# Mutating a two-helix minibinder against the CapF C-terminal domain-containing protein

The starting design is a 65-residue minibinder that lays two helices against the capsular polysaccharide assembling protein CapF C-terminal domain-containing protein from Planctomycetota. All structures here, and all verdicts on binding, come from computation rather than measurement.

Target sequence: MKKASEEPRVIRVHDPLQTWRDGRGWGTNPLKMTGDAEFAPGSLHVVSLKPGAVRGNHHHPDSMEWMLVCDGPAELAWMPVGETEIVRELIAADDPALFRIPPATGHAIRNLATHDITVVSFSNAREPAQVRCVPPLIAGQ

Starting binder: MSEQRIKAKMERVRSLAKRLLEALENDADEEDIKAIARRLAKAANDLKREIEEEERRRRRKKKKR

Co-folded model of the target and the binder:
């Protein structure tokens, strides 16, 4: 009855983004504000999502990333490239969830709350490449 | 000054994200990872509130002109 205890499991699928760009909300990169710590993520973004907004619907072919959904309720959808079944995770309002997103894993998040929610994404990669999911994992982008 | 408060909250987010990455890379227990993640979520929410308040102030001043 011995098992390899490789790692405890929390839901794991992830990433950061940078500056605010559109009308769904804004984003920021705290690494630009704080300078050059000797050990830090390559990228780190704090993103605010308006009610009903969807972000993501893409994958990063070459980087592993972490996504912390800071409040909810929210829906995370994910699907590794090459698969056909979308996994959907509901994040509760008072239980932040941390996801590790492997490379080549499509992911999207929707704010299900009636208020803005916060997402923190970070990765070793400085500028993760993005490939759009077609079709999107969550419609409404 | 609201800019200094925002900078301090960004520093806290950065510091907690660094701690979380270290814990993840060191295969820390799930309970330890969750504790750091909760602190990071709170810090991010505090930063969100400060940034959004500052954006509202700037938009109101722009509209008044």
């Amino acid at each position: 009855m011995k098992k390899a205890s490789e790692e405890p499991r929390v839901i794991r699928v992830h990433d950061p983004l940078q500056t605010w760009r559109d009308g769904r909300g804004w984003g920021t990169n705290p690494l630009k504000m704080t300078g050059d710590a000797e050990f830090a993520p390559g990228s780190l973004h704090v993103v605010s999502l308006k009610p009903g907004a969807v972000r993501g619907n893409h994958h990063h072919p070459d980087s592993m990333e972490w996504m912390l959904v800071c409040d909810g309720p929210a829906e995370l959808a994910w699907m590794p490239v090459g698969e056909t079944e979308i996994v959907r995770e509901l994040i509760a309002a008072d239980d932040p969830a941390l996801f590790r997103i492997p490379p080549a894993t499509g992911h999207a998040i929707r704010n299900l709350a009636t208020h803005d929610i916060t997402v923190v994404s970070f990765s070793n990669a400085r500028e993760p490449a993005q490939v759009r999911c077609v079709p999107p994992l969550i419609a409404g982008q | 000054m609201s800019e200094q408060r925002i900078k301090a909250k960004m520093e806290r987010v950065r510091s907690l994200a660094k701690r979380l990455l270290e814990a993840l890379e060191n295969d820390a227990d799930e309970e330890d990872i969750k504790a750091i993640a909760r602190r990071l979520a709170k810090a991010a929410n505090d930063l969100k509130r400060e940034i959004e308040e500052e954006e509202r102030r700037r938009r109101r001043k722009k509209k008044k002109r």

Helix 1 makes mostly nonpolar contacts. Its K7, M10 and R14 lie against the target's P30–T34 stretch, while A17, K18, L20, L21 and L24 cover a surface formed by target F39, P41, L44, W66, L98 and F122.

Helix 2 is more mixed. Its L40, A41, L47 and I51 rest on target L68, C70, P96, V46 and W26. Binder R38 forms a salt bridge with target D95, N45 hydrogen-bonds to target T118, and K48 and E52 sit near target D116.

Each design is built on the baseline, the best binder so far, and compared with it.

## Design 1: R19→Q

Upon R19→Q, the complex is predicted to form less readily. R19 on helix 1 has no lasting contact with the target, and the mutant cannot be placed with confidence, so the contacts offer no explanation. The baseline stays.

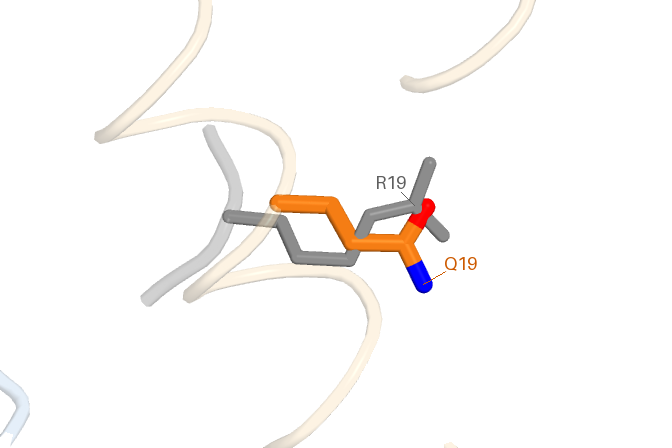
Close-up of R19→Q, with the old side chain gray, the new one orange, and no target residue (blue in these close-ups) near enough to draw. The close-ups each come from a single predicted structure, whose polar contacts are dashed; only those that persist from model to model count as bonds in the text.

## Design 2: E25→W + E30→L

With E25→W + E30→L, the binder is predicted to be much looser than the baseline. E25 on helix 1 only grazes target N124, and E30 on helix 2 has no stable partner. The mutant's position is uncertain. Trading exposed charges for hydrophobic groups may be unfavorable, but the two effects cannot be separated. Neither mutation is kept.

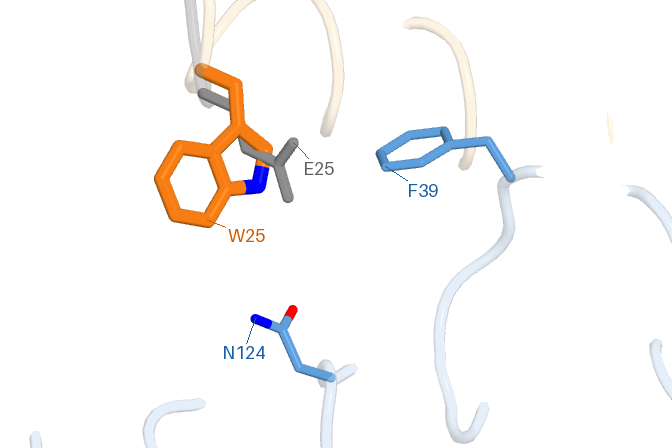
E25→W near target F39 and N124, with the variant laid onto the earlier pose.

## Design 3: K48→R

If K48→R is made, binding is expected to be better. On helix 2, K48 lies against target W26 and hydrogen-bonds to the backbone of D116. The binder shifts, and R48 rests on D116 and hydrogen-bonds to T118. Arginine keeps the positive charge beside an acidic residue, and its broader tip probably reaches more partners. This becomes the baseline.

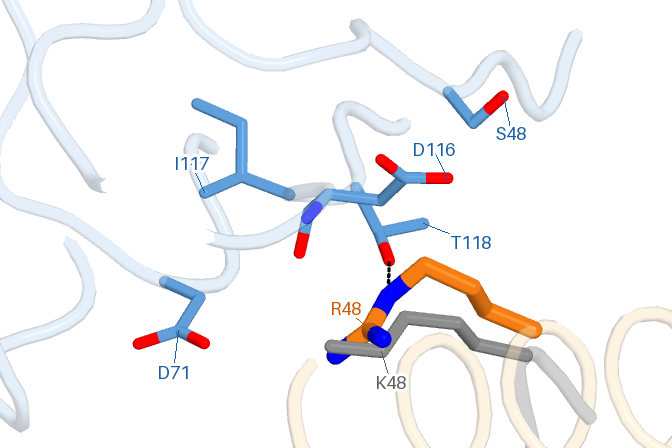
K48→R among target S48, D71, D116, I117 and T118, with the old binder laid onto the new pose.

## Design 4: E55→M

Variant E55→M shows a large loss in predicted affinity. E55 on helix 2 holds no consistent target contact in this baseline, and the mutant has no reliable placement, leaving the loss unexplained. E55 is retained.

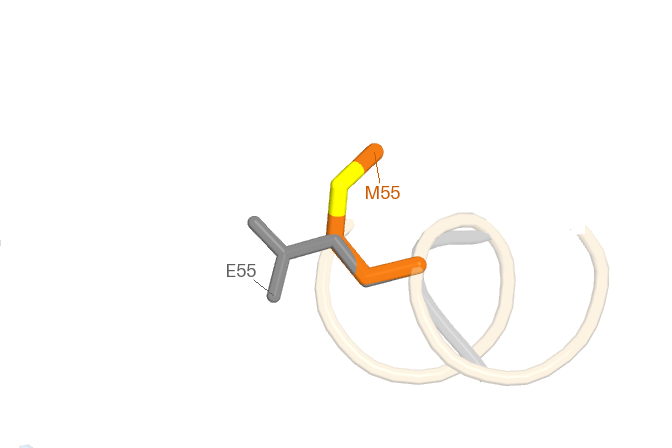
E55→M laid onto the earlier pose, with no target residue close enough to draw.

## Design 5: L20→H

Once L20→H is made, the binder is expected to grip far more loosely. L20 on helix 1 nestles against target L98 and F122, whereas the histidine variant finds no convincing binding position. A polar ring is probably a poor match for these hydrophobic neighbors. Leucine stays.

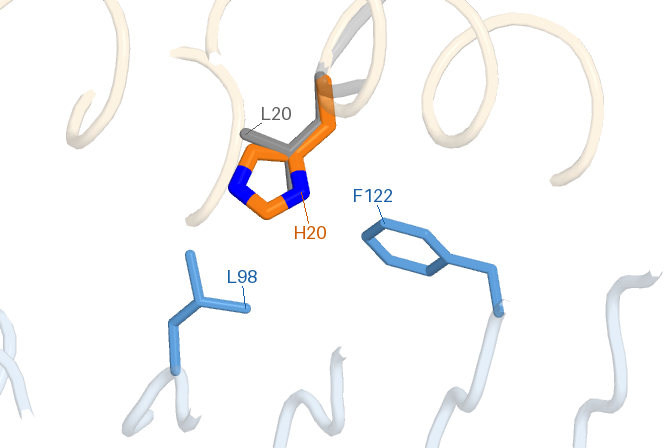
L20→H beside target L98 and F122, laid onto the earlier pose.

## Design 6: R38→E

For R38→E, predicted binding deteriorates sharply. The starting salt bridge from this helix 2 arginine to target D95 is not steady in the current baseline, and the mutant's placement is unresolved. Even so, a negative charge in that acidic neighborhood could be repelled. The mutation is dropped.

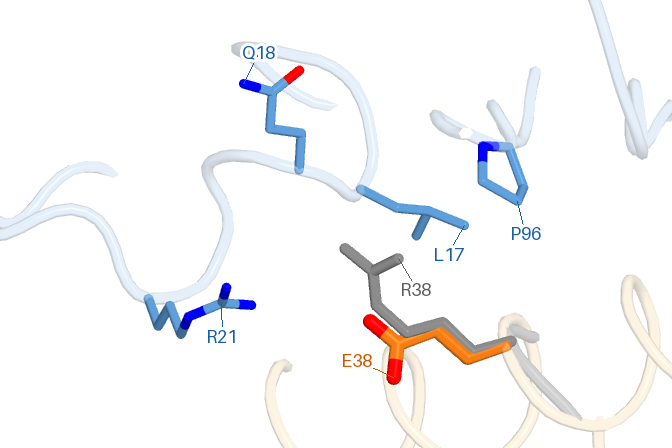
R38→E laid onto the earlier pose, with target L17, Q18, R21 and P96.

## Design 7: R14→V

Upon R14→V, the modelled complex forms more readily. In the baseline, R14 on helix 1 merely brushes target L44. Valine packs against it, although binder L24 loses its contact with target F122. A compact nonpolar group seems to suit this spot better than a long charged one. V14 joins R48 in the baseline.

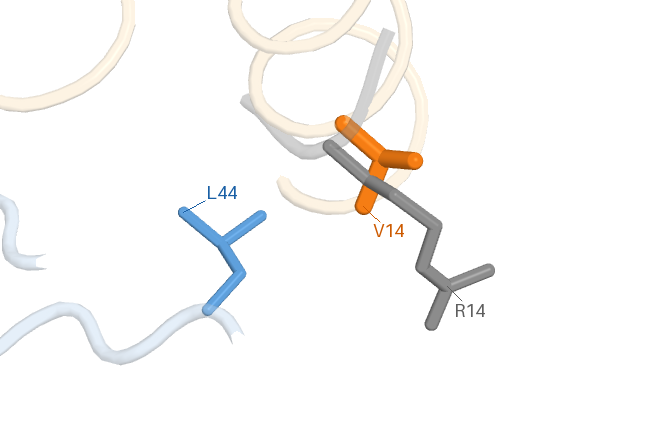
R14→V next to target L44.

## Design 8: L21→Y

L21→Y gives a binder predicted to be tighter than the baseline. Leucine on helix 1 touches target F39, P41 and F122. Tyrosine keeps the last two and exchanges F39 for A40, while binder L24 regains F122. A flat ring plausibly fits well against proline and phenylalanine. Y21 is carried forward.

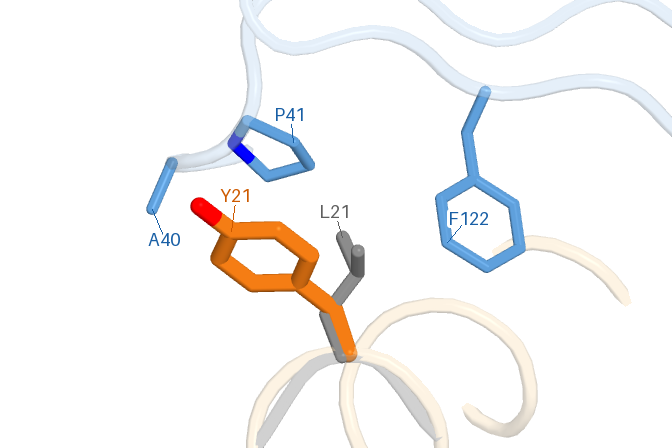
L21→Y against target A40, P41 and F122, with the old binder laid onto the new pose.

## Design 9: K34→E + E52→D

If K34→E + E52→D is made, binding is likely to be better. Both sit on helix 2, where position 34 has no lasting target contact before or after. The shorter D52 gains a hydrogen bond to target W26 but remains near the like charge of D116. Binder R48 picks up target S48 and gives up a salt bridge with D71.

The new hydrogen bond may contribute, but neither mutation is tested alone. Both enter the baseline.

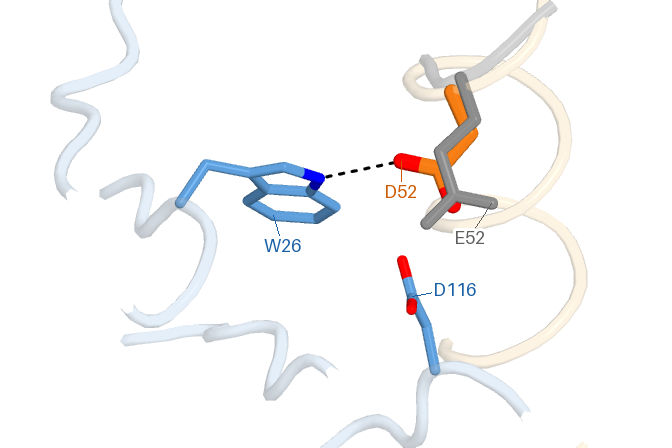
E52→D with target W26 and D116.

## Design 10: Y21→R + E54→Q

Variant Y21→R + E54→Q shows a steep drop in computed affinity. Arginine at 21 touches target F39 and F122 but loses the tyrosine's contacts with A40 and P41. On helix 2, Q54 gives up a glancing contact with target L17, which binder I51 now reaches. Charge on the hydrophobic patch is a plausible cause, though this pair cannot establish it. The baseline is unchanged.

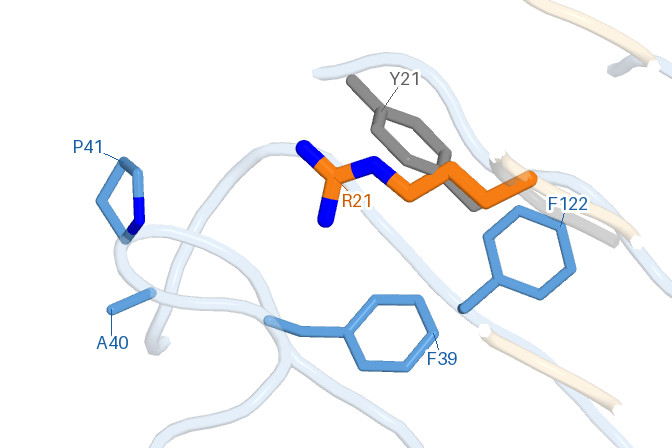
Y21→R with target F39, A40, P41 and F122.

## Design 11: E3→K + R38→K

Once E3→K + R38→K is made, the modelled grip is much weaker. K3, at the start of helix 1, keeps target P16 and adds L17. Binder V14 and L47 also gain contacts, with target D36 and V46 respectively.

However, R38 does pair with target D95 in this baseline, and K38 does not. Lysine may lack the reach, although the charge reversal at position 3 could also matter. Both mutations are discarded.

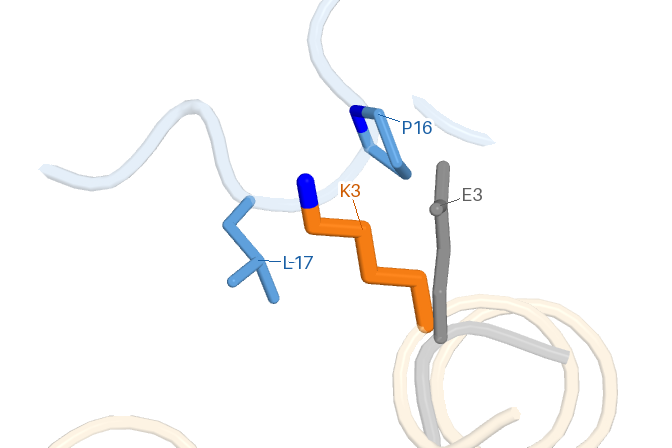
E3→K beside target P16 and L17.

## Design 12: A17→K

For A17→K, computed binding deteriorates greatly. A17 on helix 1 sits against target F39 and L44, and no trustworthy complex emerges with lysine. The site probably has neither room for a long side chain nor a partner for its charge. Alanine remains.

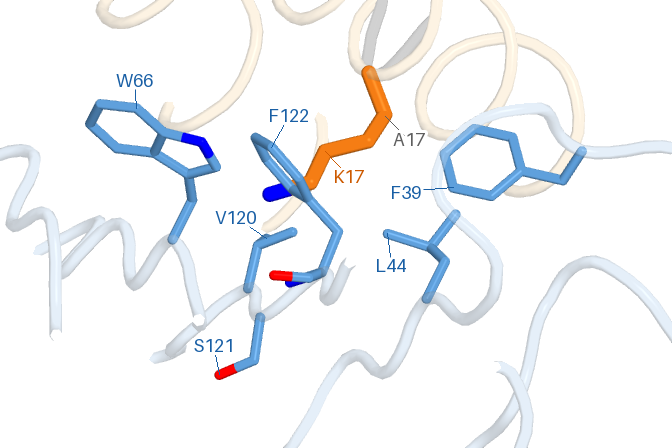
A17→K laid onto the earlier pose, among target F39, L44, W66, V120, S121 and F122.

## Design 13: I6→F + A37→R

Upon I6→F + A37→R, the complex is predicted to form far less readily. I6 on helix 1 leans on target L17, and A37 on helix 2 just reaches L68. The mutant cannot be positioned reliably. Either larger side chain might crowd the interface, and neither is adopted.

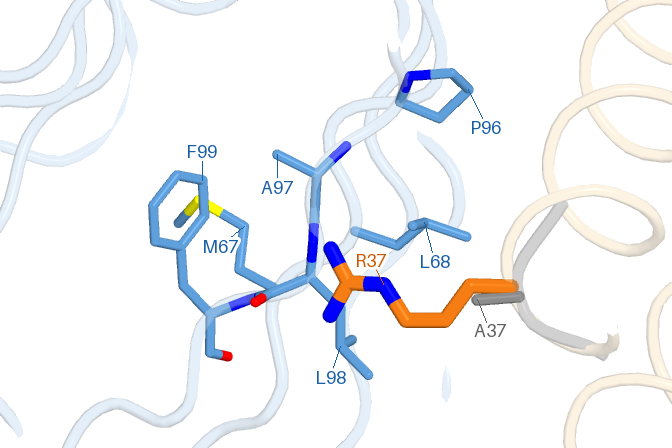
A37→R laid onto the earlier pose, with target M67, L68 and P96 through F99.

## Design 14: L20→Y

L20→Y gives a binder expected to be much looser than the baseline. Tyrosine still meets target L98 and F122, but the binder shifts and its L24 comes off L98. Together with histidine, this suggests that rigid rings bearing polar groups fit here less well than leucine. L20 is kept.

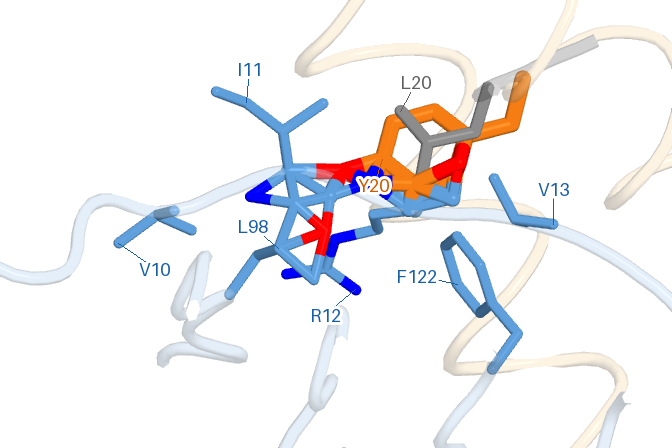
L20→Y with target V10 through V13, L98 and F122.

## Design 15: V14→T + L24→H

If V14→T + L24→H is made, predicted binding is far poorer. V14, which lies on target P30 and L31 in this baseline, gives way to a threonine touching F39 and L44. H24 keeps target W66 and hydrogen-bonds to R100, but loses L98 and F122. Binder L47 gains target V46.

Both mutations make helix 1's nonpolar face more polar, and the new contacts apparently do not compensate. Their separate costs are unknown, and the baseline stands.

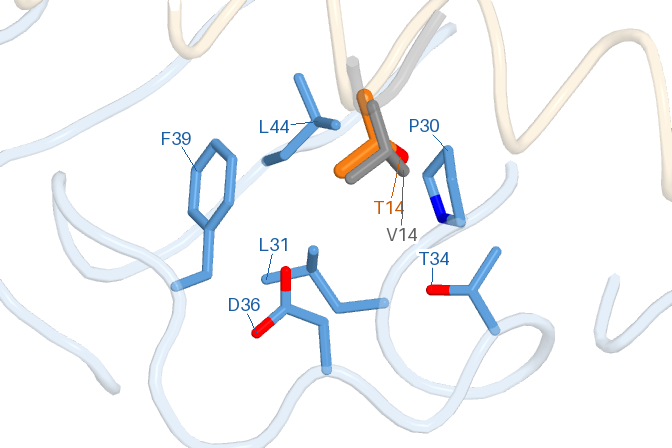
V14→T with target P30, L31, T34, D36, F39 and L44.

## Design 16: Y21→R

Variant Y21→R shows a large loss in predicted affinity. The tyrosine's contacts with target A40, P41 and F122 give way to an uncertain placement. This mutation is therefore enough to hurt without E54→Q, probably because the patch prefers an uncharged partner such as leucine or tyrosine. Y21 stays.

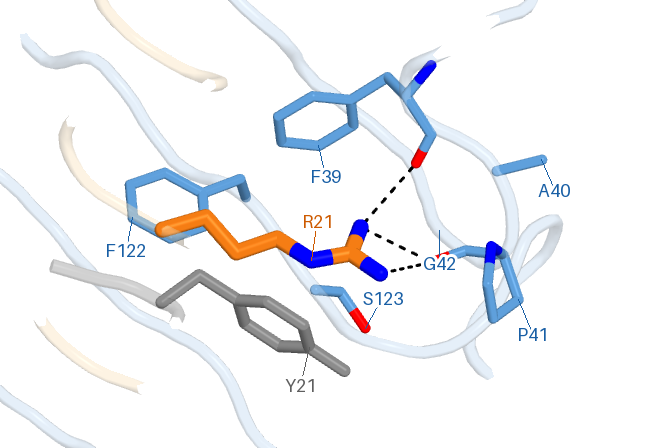
Y21→R among target F39 through G42, F122 and S123.

## Design 17: A41→W + E55→W

Once A41→W + E55→W is made, the binder is expected to hold on far more weakly. A41 on helix 2 fits against target C70 and P96, and E55 now forms a salt bridge with target R21. The mutant has no dependable pose. Crowding at 41 or the lost charge at 55 could be responsible, the latter consistent with E55→M. Neither mutation is retained.

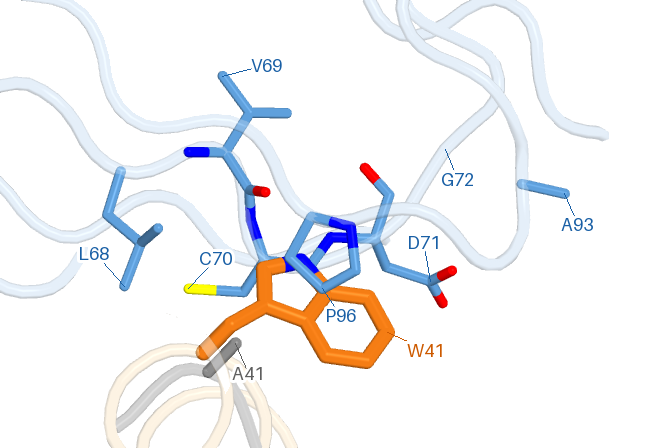
A41→W laid onto the earlier pose, with target L68 through G72, A93 and P96.

## Design 18: A41→R

For A41→R, predicted binding deteriorates. Arginine keeps target C70 and P96, reaches D15 and hydrogen-bonds to its backbone, while binder E34 gains target V13. But binder R38 loses its salt bridge to D95, and R48 loses its packing against target S48 and T118. The longer side chain appears to unsettle the rest of helix 2. Alanine is kept.

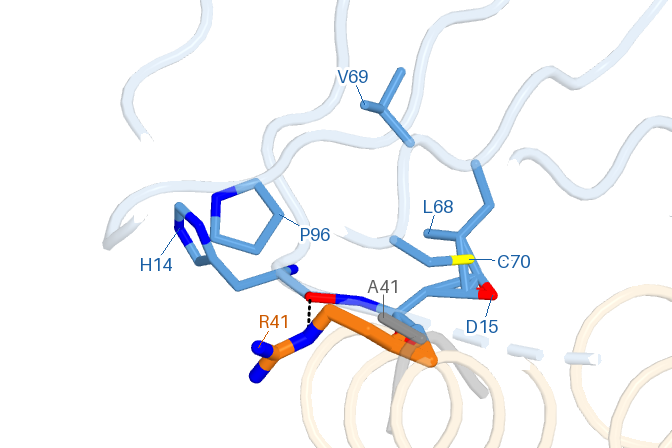
A41→R with target H14, D15, L68, V69, C70 and P96.

## The best design and what the target wants

The best binder is design 9, carrying R14→V + L21→Y + K34→E + K48→R + E52→D. It is predicted to bind far better than the start, and its interface is modelled with confidence.

Final binder: MSEQRIKAKMERVVSLAKRLYEALENDADEEDIEAIARRLAKAANDLRREIDEEERRRRRKKKKR

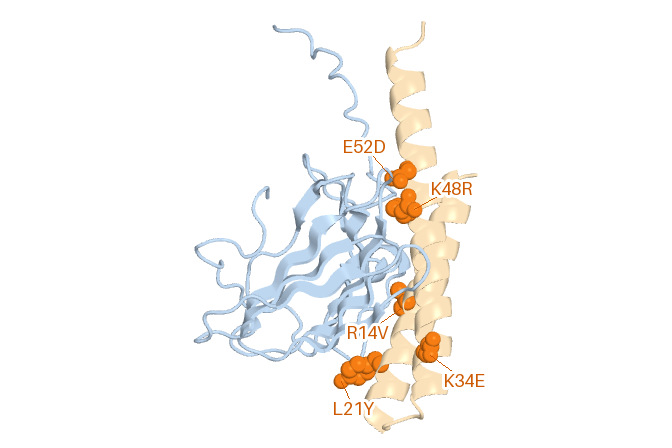
The whole final complex, with the target pale blue, the binder pale orange and side chains that differ from the start as orange spheres.

On helix 1, the predictions favor an uncharged, closely fitted face. That means compact valine at 14 near target P30 and L31, alanine at 17 against F39 and L44, leucine at 20 on L98 and F122, and tyrosine at 21 over A40, P41 and F122. Binder L24 extends this face to target W66, though it is never mutated alone.

On helix 2, they favor alanine at 41 against target C70 and P96, flanked by polar partners: arginine at 38 for D95, arginine at 48 for the D116 and T118 region, and glutamate at 55 for target R21. Binder D52 hydrogen-bonds to target W26, but its benefit is shown only together with E34.

The predictions disfavor positive charge at 17 and 21, polar rings at 20, bulk at 41 and negative charge at 38. They also caution against treating residues with no steady contact as free to change, or taking extra contacts as a gain when existing ones are lost.